Substitutions in a minibinder against CcmK

The target is the carbon dioxide-concentrating mechanism protein CcmK.

Target sequence: MNGNALGLIETMGLVCLITSVDAMLKAASVELASPIIKLDGGVVSVMVRGDVSSVRAAVEAGAEAASKSGELRAAHVIPRPGQAIVQAYAGGSR

Starting binder sequence: MTPEELARRAAHRMGKVLKKAIKRGEGEDMPMQFIVDFHEYAETEDQKILAEKFEEFLLEELAQ

Predicted complex (target, then binder):
């Protein structure tokens, strides 16, 4: 049984991202699945992992918090991630 | 919310989650990776304060 869904939040800037992470971890029992991932244009992201209902609740809360604190760029839930996407994101863009 | 207040809250919550994973033998290097990332990606004064205080509070949380 591998109900390890992935949640992804992308924001403009670090403060908005960490505000979102705080809200995600407050809202649901999820794990941090990646370090901070830097994308083009000042966009930063982080992934969380857990069962699908927890990840969905976390991402919903994180997206709301990010939208209130700054610029949310993306919020995604991947209920059954494939190995390729997990390996790509676990490696980061360092 | 001030950068210091955010850092304290985030370090507490992230620290607890990271400690659980480390007790399971996972992600022992993740706390240092986050600390380095915060410093590396901090560009504004608020972000630099966030990075500095996050490091301080996370190390305190991990020491408990």

All structures and changes in binding described here are computed predictions, not measurements.

Trial 1 makes two substitutions in the binder's first helix, L6M and R13V. Leu6 rests on the target's Val15, Ile18 and Thr19, while Arg13 forms a salt bridge with target Asp22 and lies along Leu25 and Lys26. The predicted effect is strongly negative. The variant has no reliable placement on the target; losing the salt bridge may contribute, but the two changes cannot be separated.

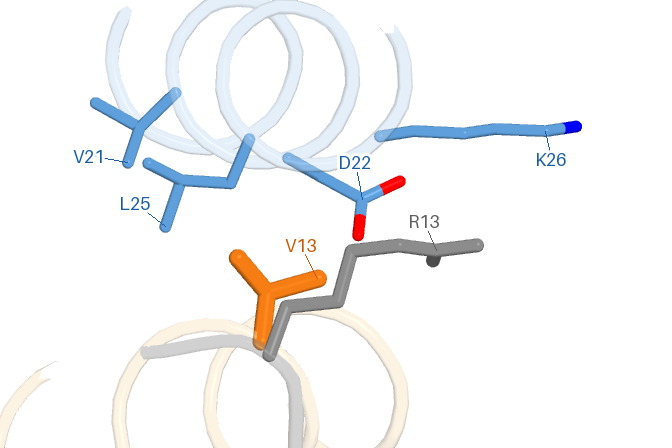
R13V overlaid on the earlier pose, with the old side chain gray, the new one orange, and target Val21, Asp22, Leu25 and Lys26 blue. In every panel, a dashed line is a polar contact in that particular model; the description keeps to bonds found in a majority of the models.

Trial 2 is V17F, at a first-helix valine touching target Leu25, Glu31 and Leu32. It is computed to be highly unfavorable. No dependable binding arrangement emerges, perhaps because the ring is too large for the space valine occupies.

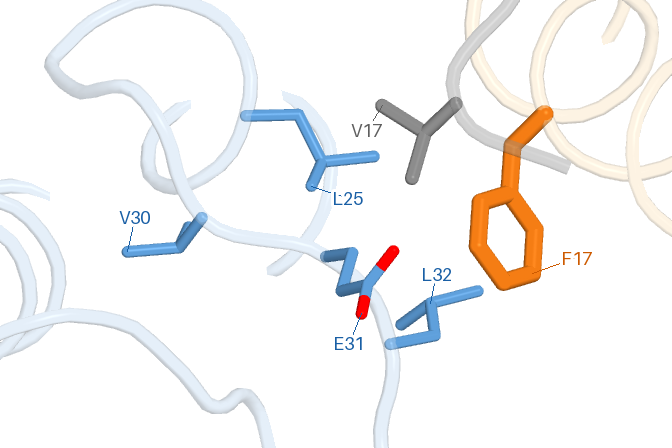
V17F with target Leu25, Val30, Glu31 and Leu32.

Trial 3 pairs L6E with E26K. Leu6 covers target Val15, Ile18 and Thr19, and the binder's loop residue Glu26 sits near the like charge of target Glu31. The pair is computed to be very unfavorable, leaving the binder's position uncertain. Burying a carboxylate against nonpolar side chains could outweigh any relief of repulsion in the loop.

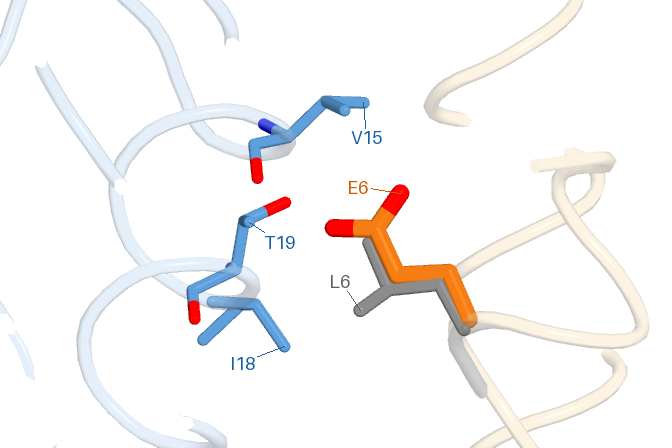
L6E overlaid on the earlier pose, with target Val15, Ile18 and Thr19.

Trial 4 combines A10T and R13E in the first helix. Ala10 grazes target Ile18 and Asp22, and Arg13 pairs with that same aspartate. The predicted effect is large and negative, with no trustworthy complex to inspect. Glutamate may repel Asp22, and threonine may crowd a tight spot.

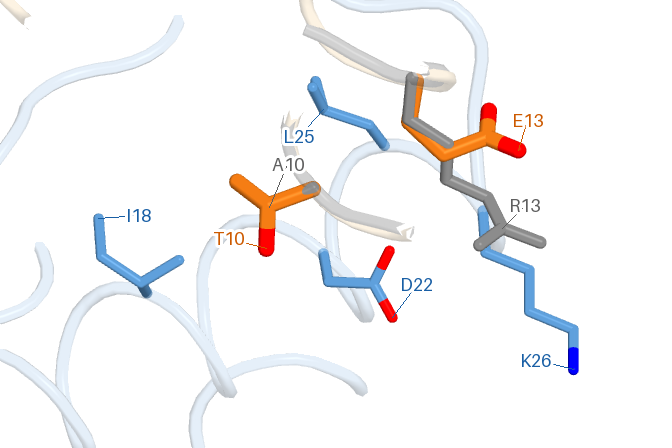
R13E and A10T overlaid on the earlier pose, with target Ile18, Asp22, Leu25 and Lys26.

Trial 5, R9S, replaces a first-helix arginine that forms a salt bridge with target Asp22 and lies near target Lys26. The predicted effect is positive, and this becomes the running best. Ser9 hydrogen-bonds to Asp22, so it probably keeps a useful polar contact while removing repulsion from the lysine.

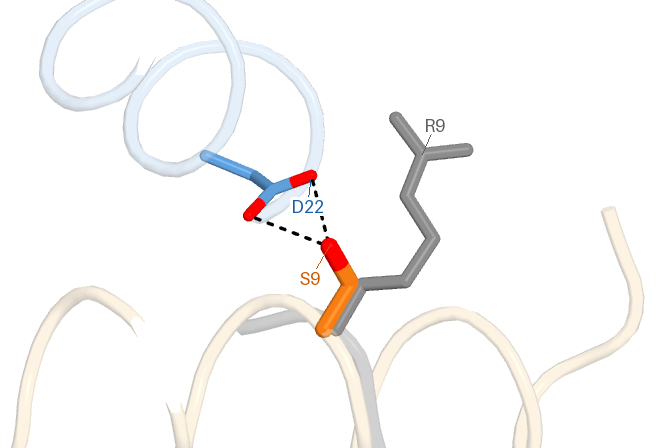
R9S with target Asp22.

Trial 6 is L6I, where the leucine now lies against target Ile18 and Thr19. The substitution is computed to be strongly unfavorable. Ile6 only brushes those residues and target Val15, suggesting that a side chain branched nearer the backbone cannot fill this patch as leucine does.

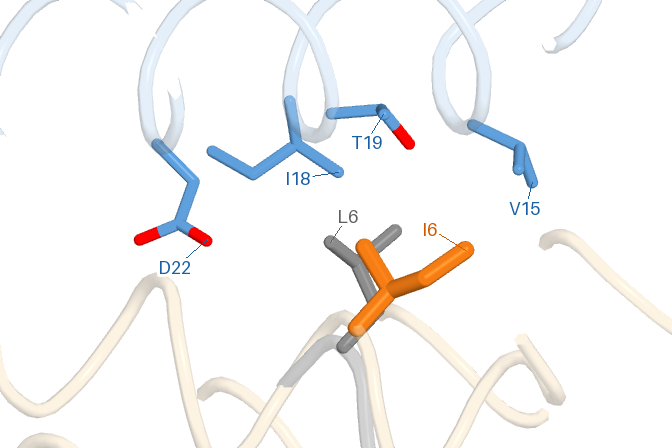
L6I with target Val15, Ile18, Thr19 and Asp22.

Trial 7 joins S9R to Q33F. Ser9 hydrogen-bonds to target Asp22, and Gln33, in the binder's second helix, skims target Pro35. The predicted effect is sharply negative, and the binder cannot be placed reliably. Restoring arginine presumably gives back the earlier gain, and the phenylalanine may add a cost of its own.

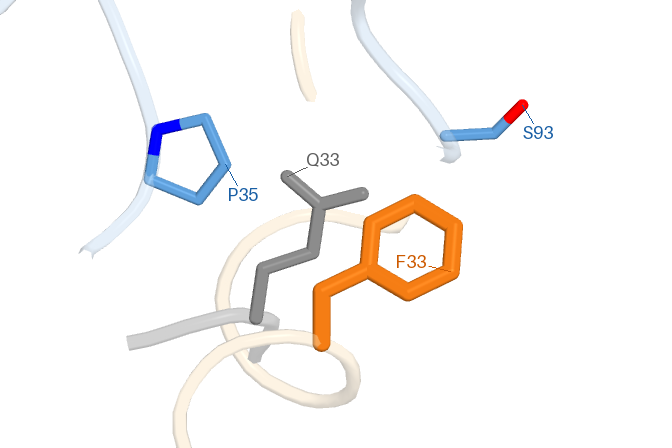
Q33F with target Pro35 and Ser93.

Trial 8, Y41S, changes a second-helix tyrosine lying on target Ile36 and Lys38. The predicted effect is neutral, so tyrosine stays. Ser41 touches target Leu14, and binder Glu40 gains a salt bridge to target Lys38, which may offset the loss of the ring.

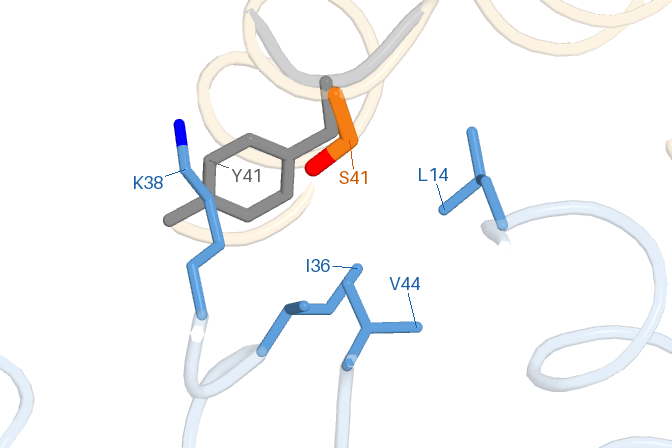
Y41S with target Leu14, Ile36, Lys38 and Val44.

Trial 9 makes G25L at a loop glycine with no consistent target contact. It is computed to be highly unfavorable and gives no reliable complex. Contacts do not explain this; the binder's turn may need a backbone conformation that glycine adopts more easily.

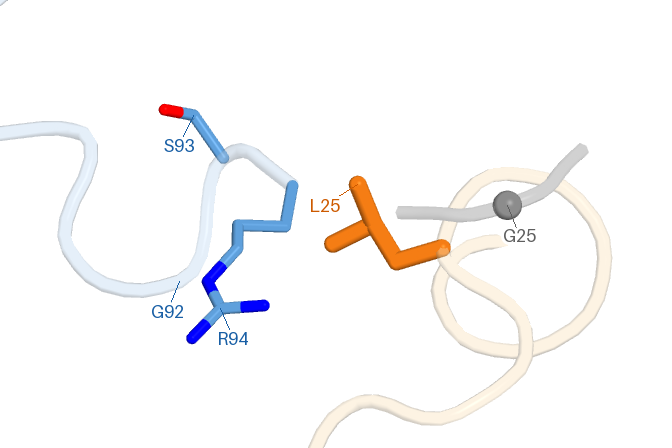
G25L overlaid on the earlier pose, with target Gly92, Ser93 and Arg94.

Trial 10 brings L18F and A21M to the first helix. Binder Leu18 touches target Leu32, whereas Ala21 has no regular partner. Together they are computed to be favorable, and both enter the running best. Phe18 stays on Leu32 and Met21 reaches target Glu31, while binder Met30 and Phe34 gain contact with target Gly91 and Ser34, respectively. Broader packing is the likely benefit, though neither substitution can be credited alone.

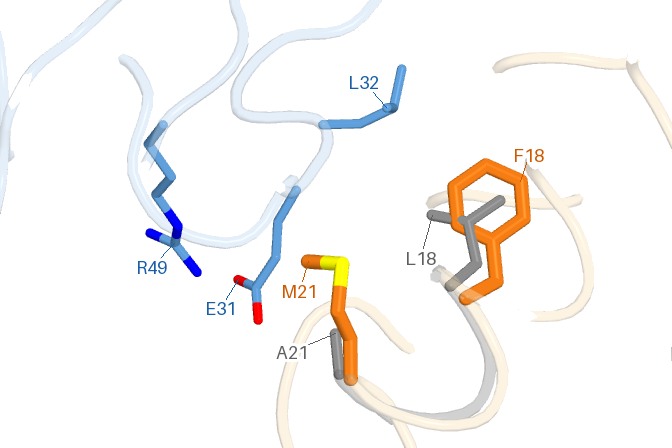
A21M and L18F with target Glu31, Leu32 and Arg49.

Trial 11 is M30H, at a second-helix methionine nestled against target Leu32 and Gly91. The predicted effect is strongly negative. His30 holds no lasting target contact, and a new hydrogen bond from the backbone of binder Ala10 to target Asp22 does not compensate. A rigid, polar ring seems a poor replacement for a flexible nonpolar chain.

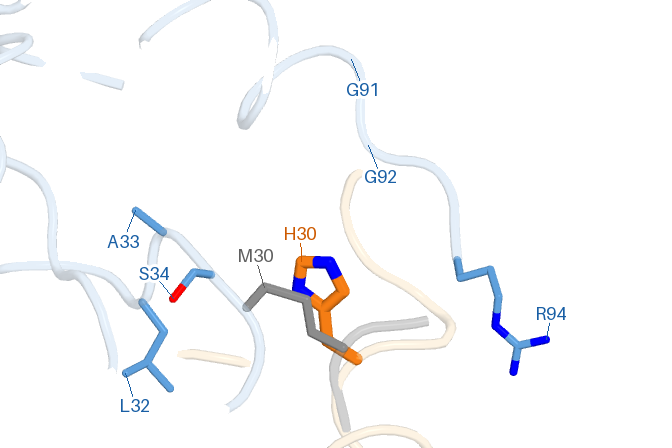
M30H with target Leu32, Ala33, Ser34 and Gly91.

Trial 12 tries M30E at the same methionine, beside target Leu32 and Gly91. This too is computed to be very unfavorable. Glutamate also fails to engage the target, supporting the idea that the position needs a hydrophobic side chain.

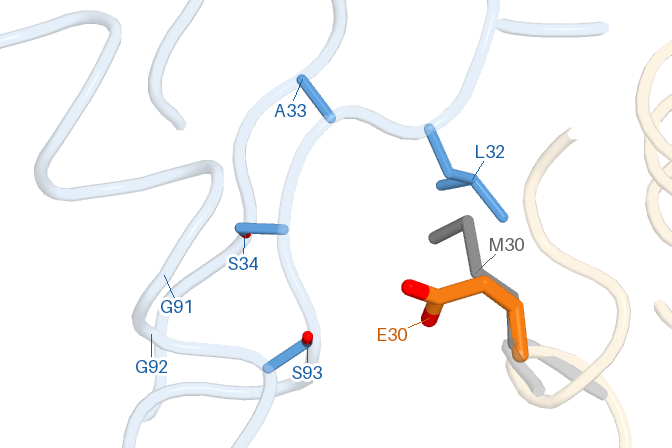
M30E with target Leu32, Ala33, Ser34 and Gly91.

Trial 13, F38L, alters a second-helix residue seated on target Leu14, Ile18 and Ile36. The predicted effect is positive, and leucine is carried forward. Leu38 keeps the same partners, binder Ala10 settles against target Asp22, and binder Tyr41 reaches target Leu14. The smaller side chain may let the helices seat better, although binder Arg13 loses its packing against Asp22 and binder Met30 leaves target Gly91.

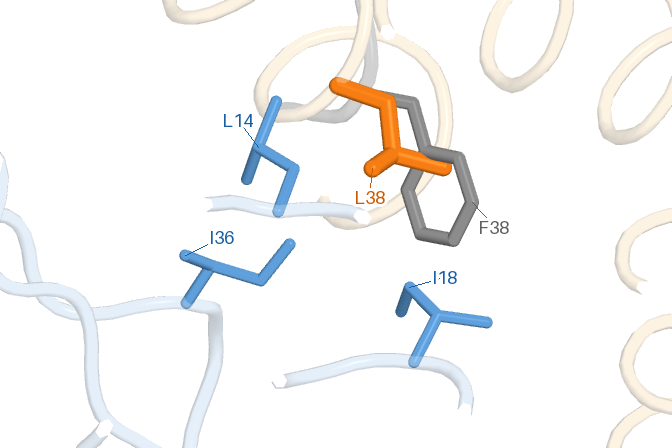
F38L with target Leu14, Ile18 and Ile36.

Trial 14 makes Q47Y in the third helix, where glutamine leans on target Leu14. It is computed to be strongly unfavorable. Tyr47 contacts target Val15 instead, and binder Tyr41 loses target Ile36. The bulky ring may shift the interface at a cost that new contacts, including a salt bridge from binder Asp37 to target Lys38, cannot repay.

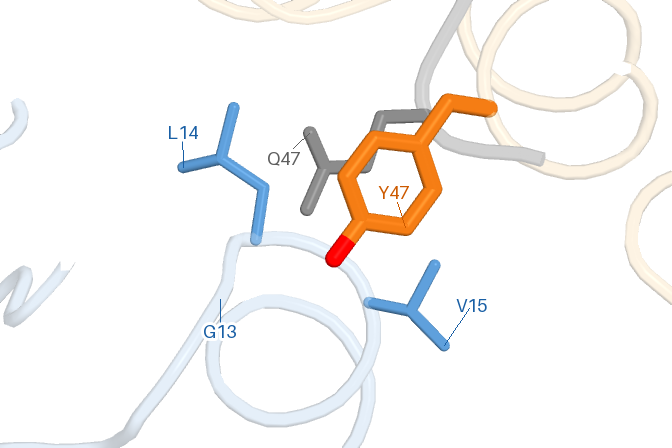
Q47Y with target Gly13, Leu14 and Val15.

Trial 15 is D37L, at a second-helix aspartate that touches target Ile36 and hydrogen-bonds to its backbone. Here the predicted effect is negative. Leu37 lies against target Ile36 and Lys38, but its side chain cannot make that bond, and binder Met30 loses target Leu32. The added nonpolar contact is apparently worth less than what is lost.

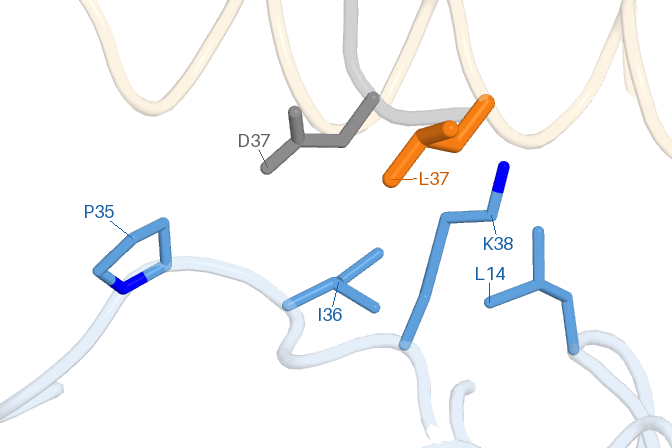
D37L with target Leu14, Pro35, Ile36 and Lys38.

Trial 16 combines F34Y and Q47E. Phe34, in the second helix, sits among target Leu32, Ser34, Pro35, Ile36 and Val46, while Gln47 touches target Leu14. The pair is computed to be favorable and joins the running best. Both keep their neighbors and add hydrogen bonds to the target backbone, Tyr34 at Ser34 and Glu47 at Leu14. Satisfying backbone polar groups while preserving that packing probably helps, but each substitution's share is unknown.

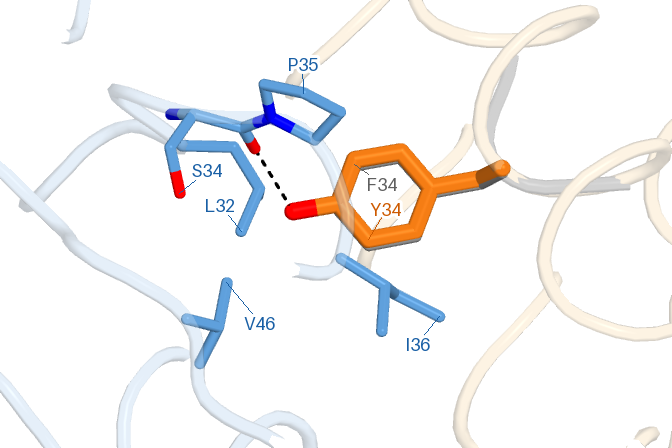
F34Y with target Leu32, Ser34, Pro35, Ile36 and Val46.

Trial 17, L38M, revisits the leucine on target Leu14, Ile18 and Ile36. Predicted binding is essentially unchanged, and leucine remains. Met38 retains only Ile18, and binder Asp37 loses its hydrogen bond to the target backbone. The contacts do not explain why these losses cost so little.

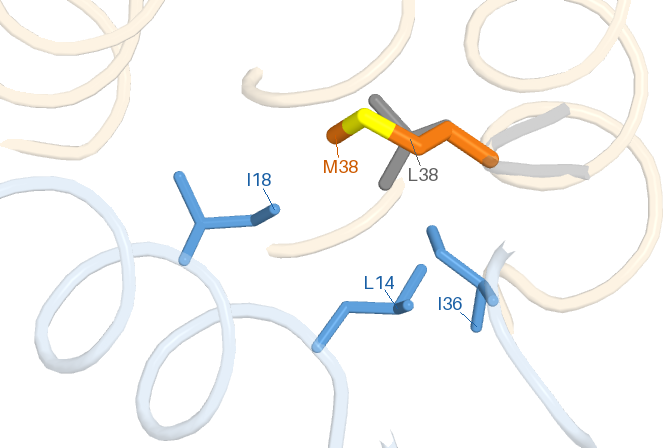
L38M with target Leu14, Ile18 and Ile36.

Trial 18 is M14I, at a first-helix methionine facing target Val21 and Leu25. It is computed to be neutral and is not kept. Ile14 holds both partners and adds target Leu32, suggesting that either hydrophobic shape serves here.

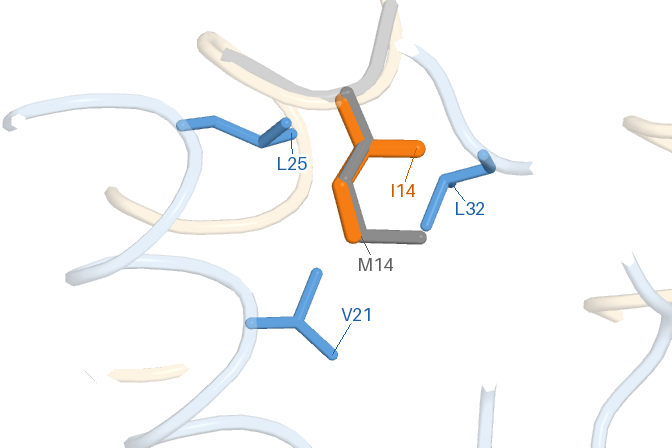
M14I with target Val21, Leu25 and Leu32.

Trial 19 makes Q33N, where glutamine has only glancing contact with target Pro35 and Gly92. The predicted effect is negligible, and the running best stands. Asn33 still just reaches Pro35, so the position is probably peripheral. Contacts gained elsewhere, including a hydrogen bond from binder Arg13 to the backbone of target Asp22, bring no evident benefit.

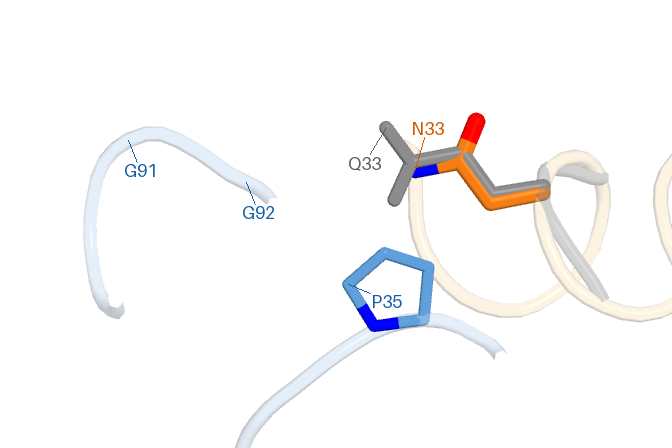
Q33N with target Pro35, Gly91 and Gly92.

The overall best is the design from trial 16, carrying R9S, L18F, A21M, F34Y, F38L and Q47E. Relative to the start it is computed to be far more favorable, and its interface is predicted with confidence.

Final binder sequence: MTPEELARSAAHRMGKVFKKMIKRGEGEDMPMQYIVDLHEYAETEDEKILAEKFEEFLLEELAQ

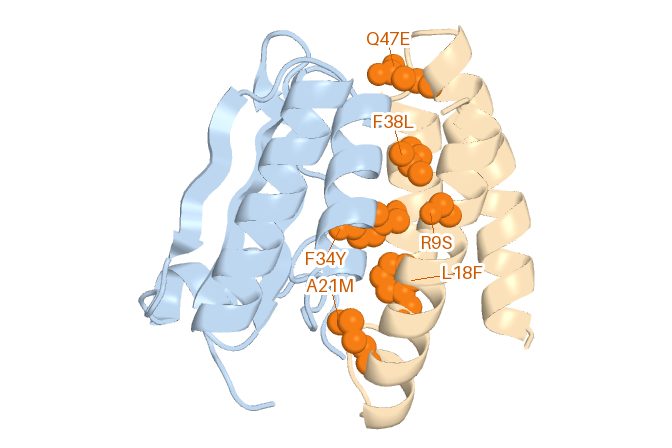
The whole final complex, with the target pale blue, the binder pale orange, and side chains that differ from the start as orange spheres.

The predictions favor a binder that covers CcmK's nonpolar surface with side chains of well-matched size. Binder Leu6, Leu38 and Leu50 cover the patch around target Leu14, Val15 and Ile18. Binder Met14, Val17, Phe18 and Met30 cover target Val21, Leu25 and Leu32, with binder Met21 extending to target Glu31. Leucine or methionine suits binder position 38 better than phenylalanine does, and position 14 accepts methionine or isoleucine.

Around that packing, the predictions favor well-placed polar groups. Binder Ser9 and Arg13 engage target Asp22, while binder Tyr34, Asp37 and Glu47 hydrogen-bond to the target backbone, the tyrosine ring also packing broadly around target Pro35 and Ile36. The choices to avoid in the binder are phenylalanine at 17, tyrosine at 47, isoleucine at 6, arginine at 9, polar side chains at 30, and leucine in place of Gly25 or Asp37. Replacing Arg13 or putting a charge at position 6 also looks risky, though those changes appear only alongside other substitutions.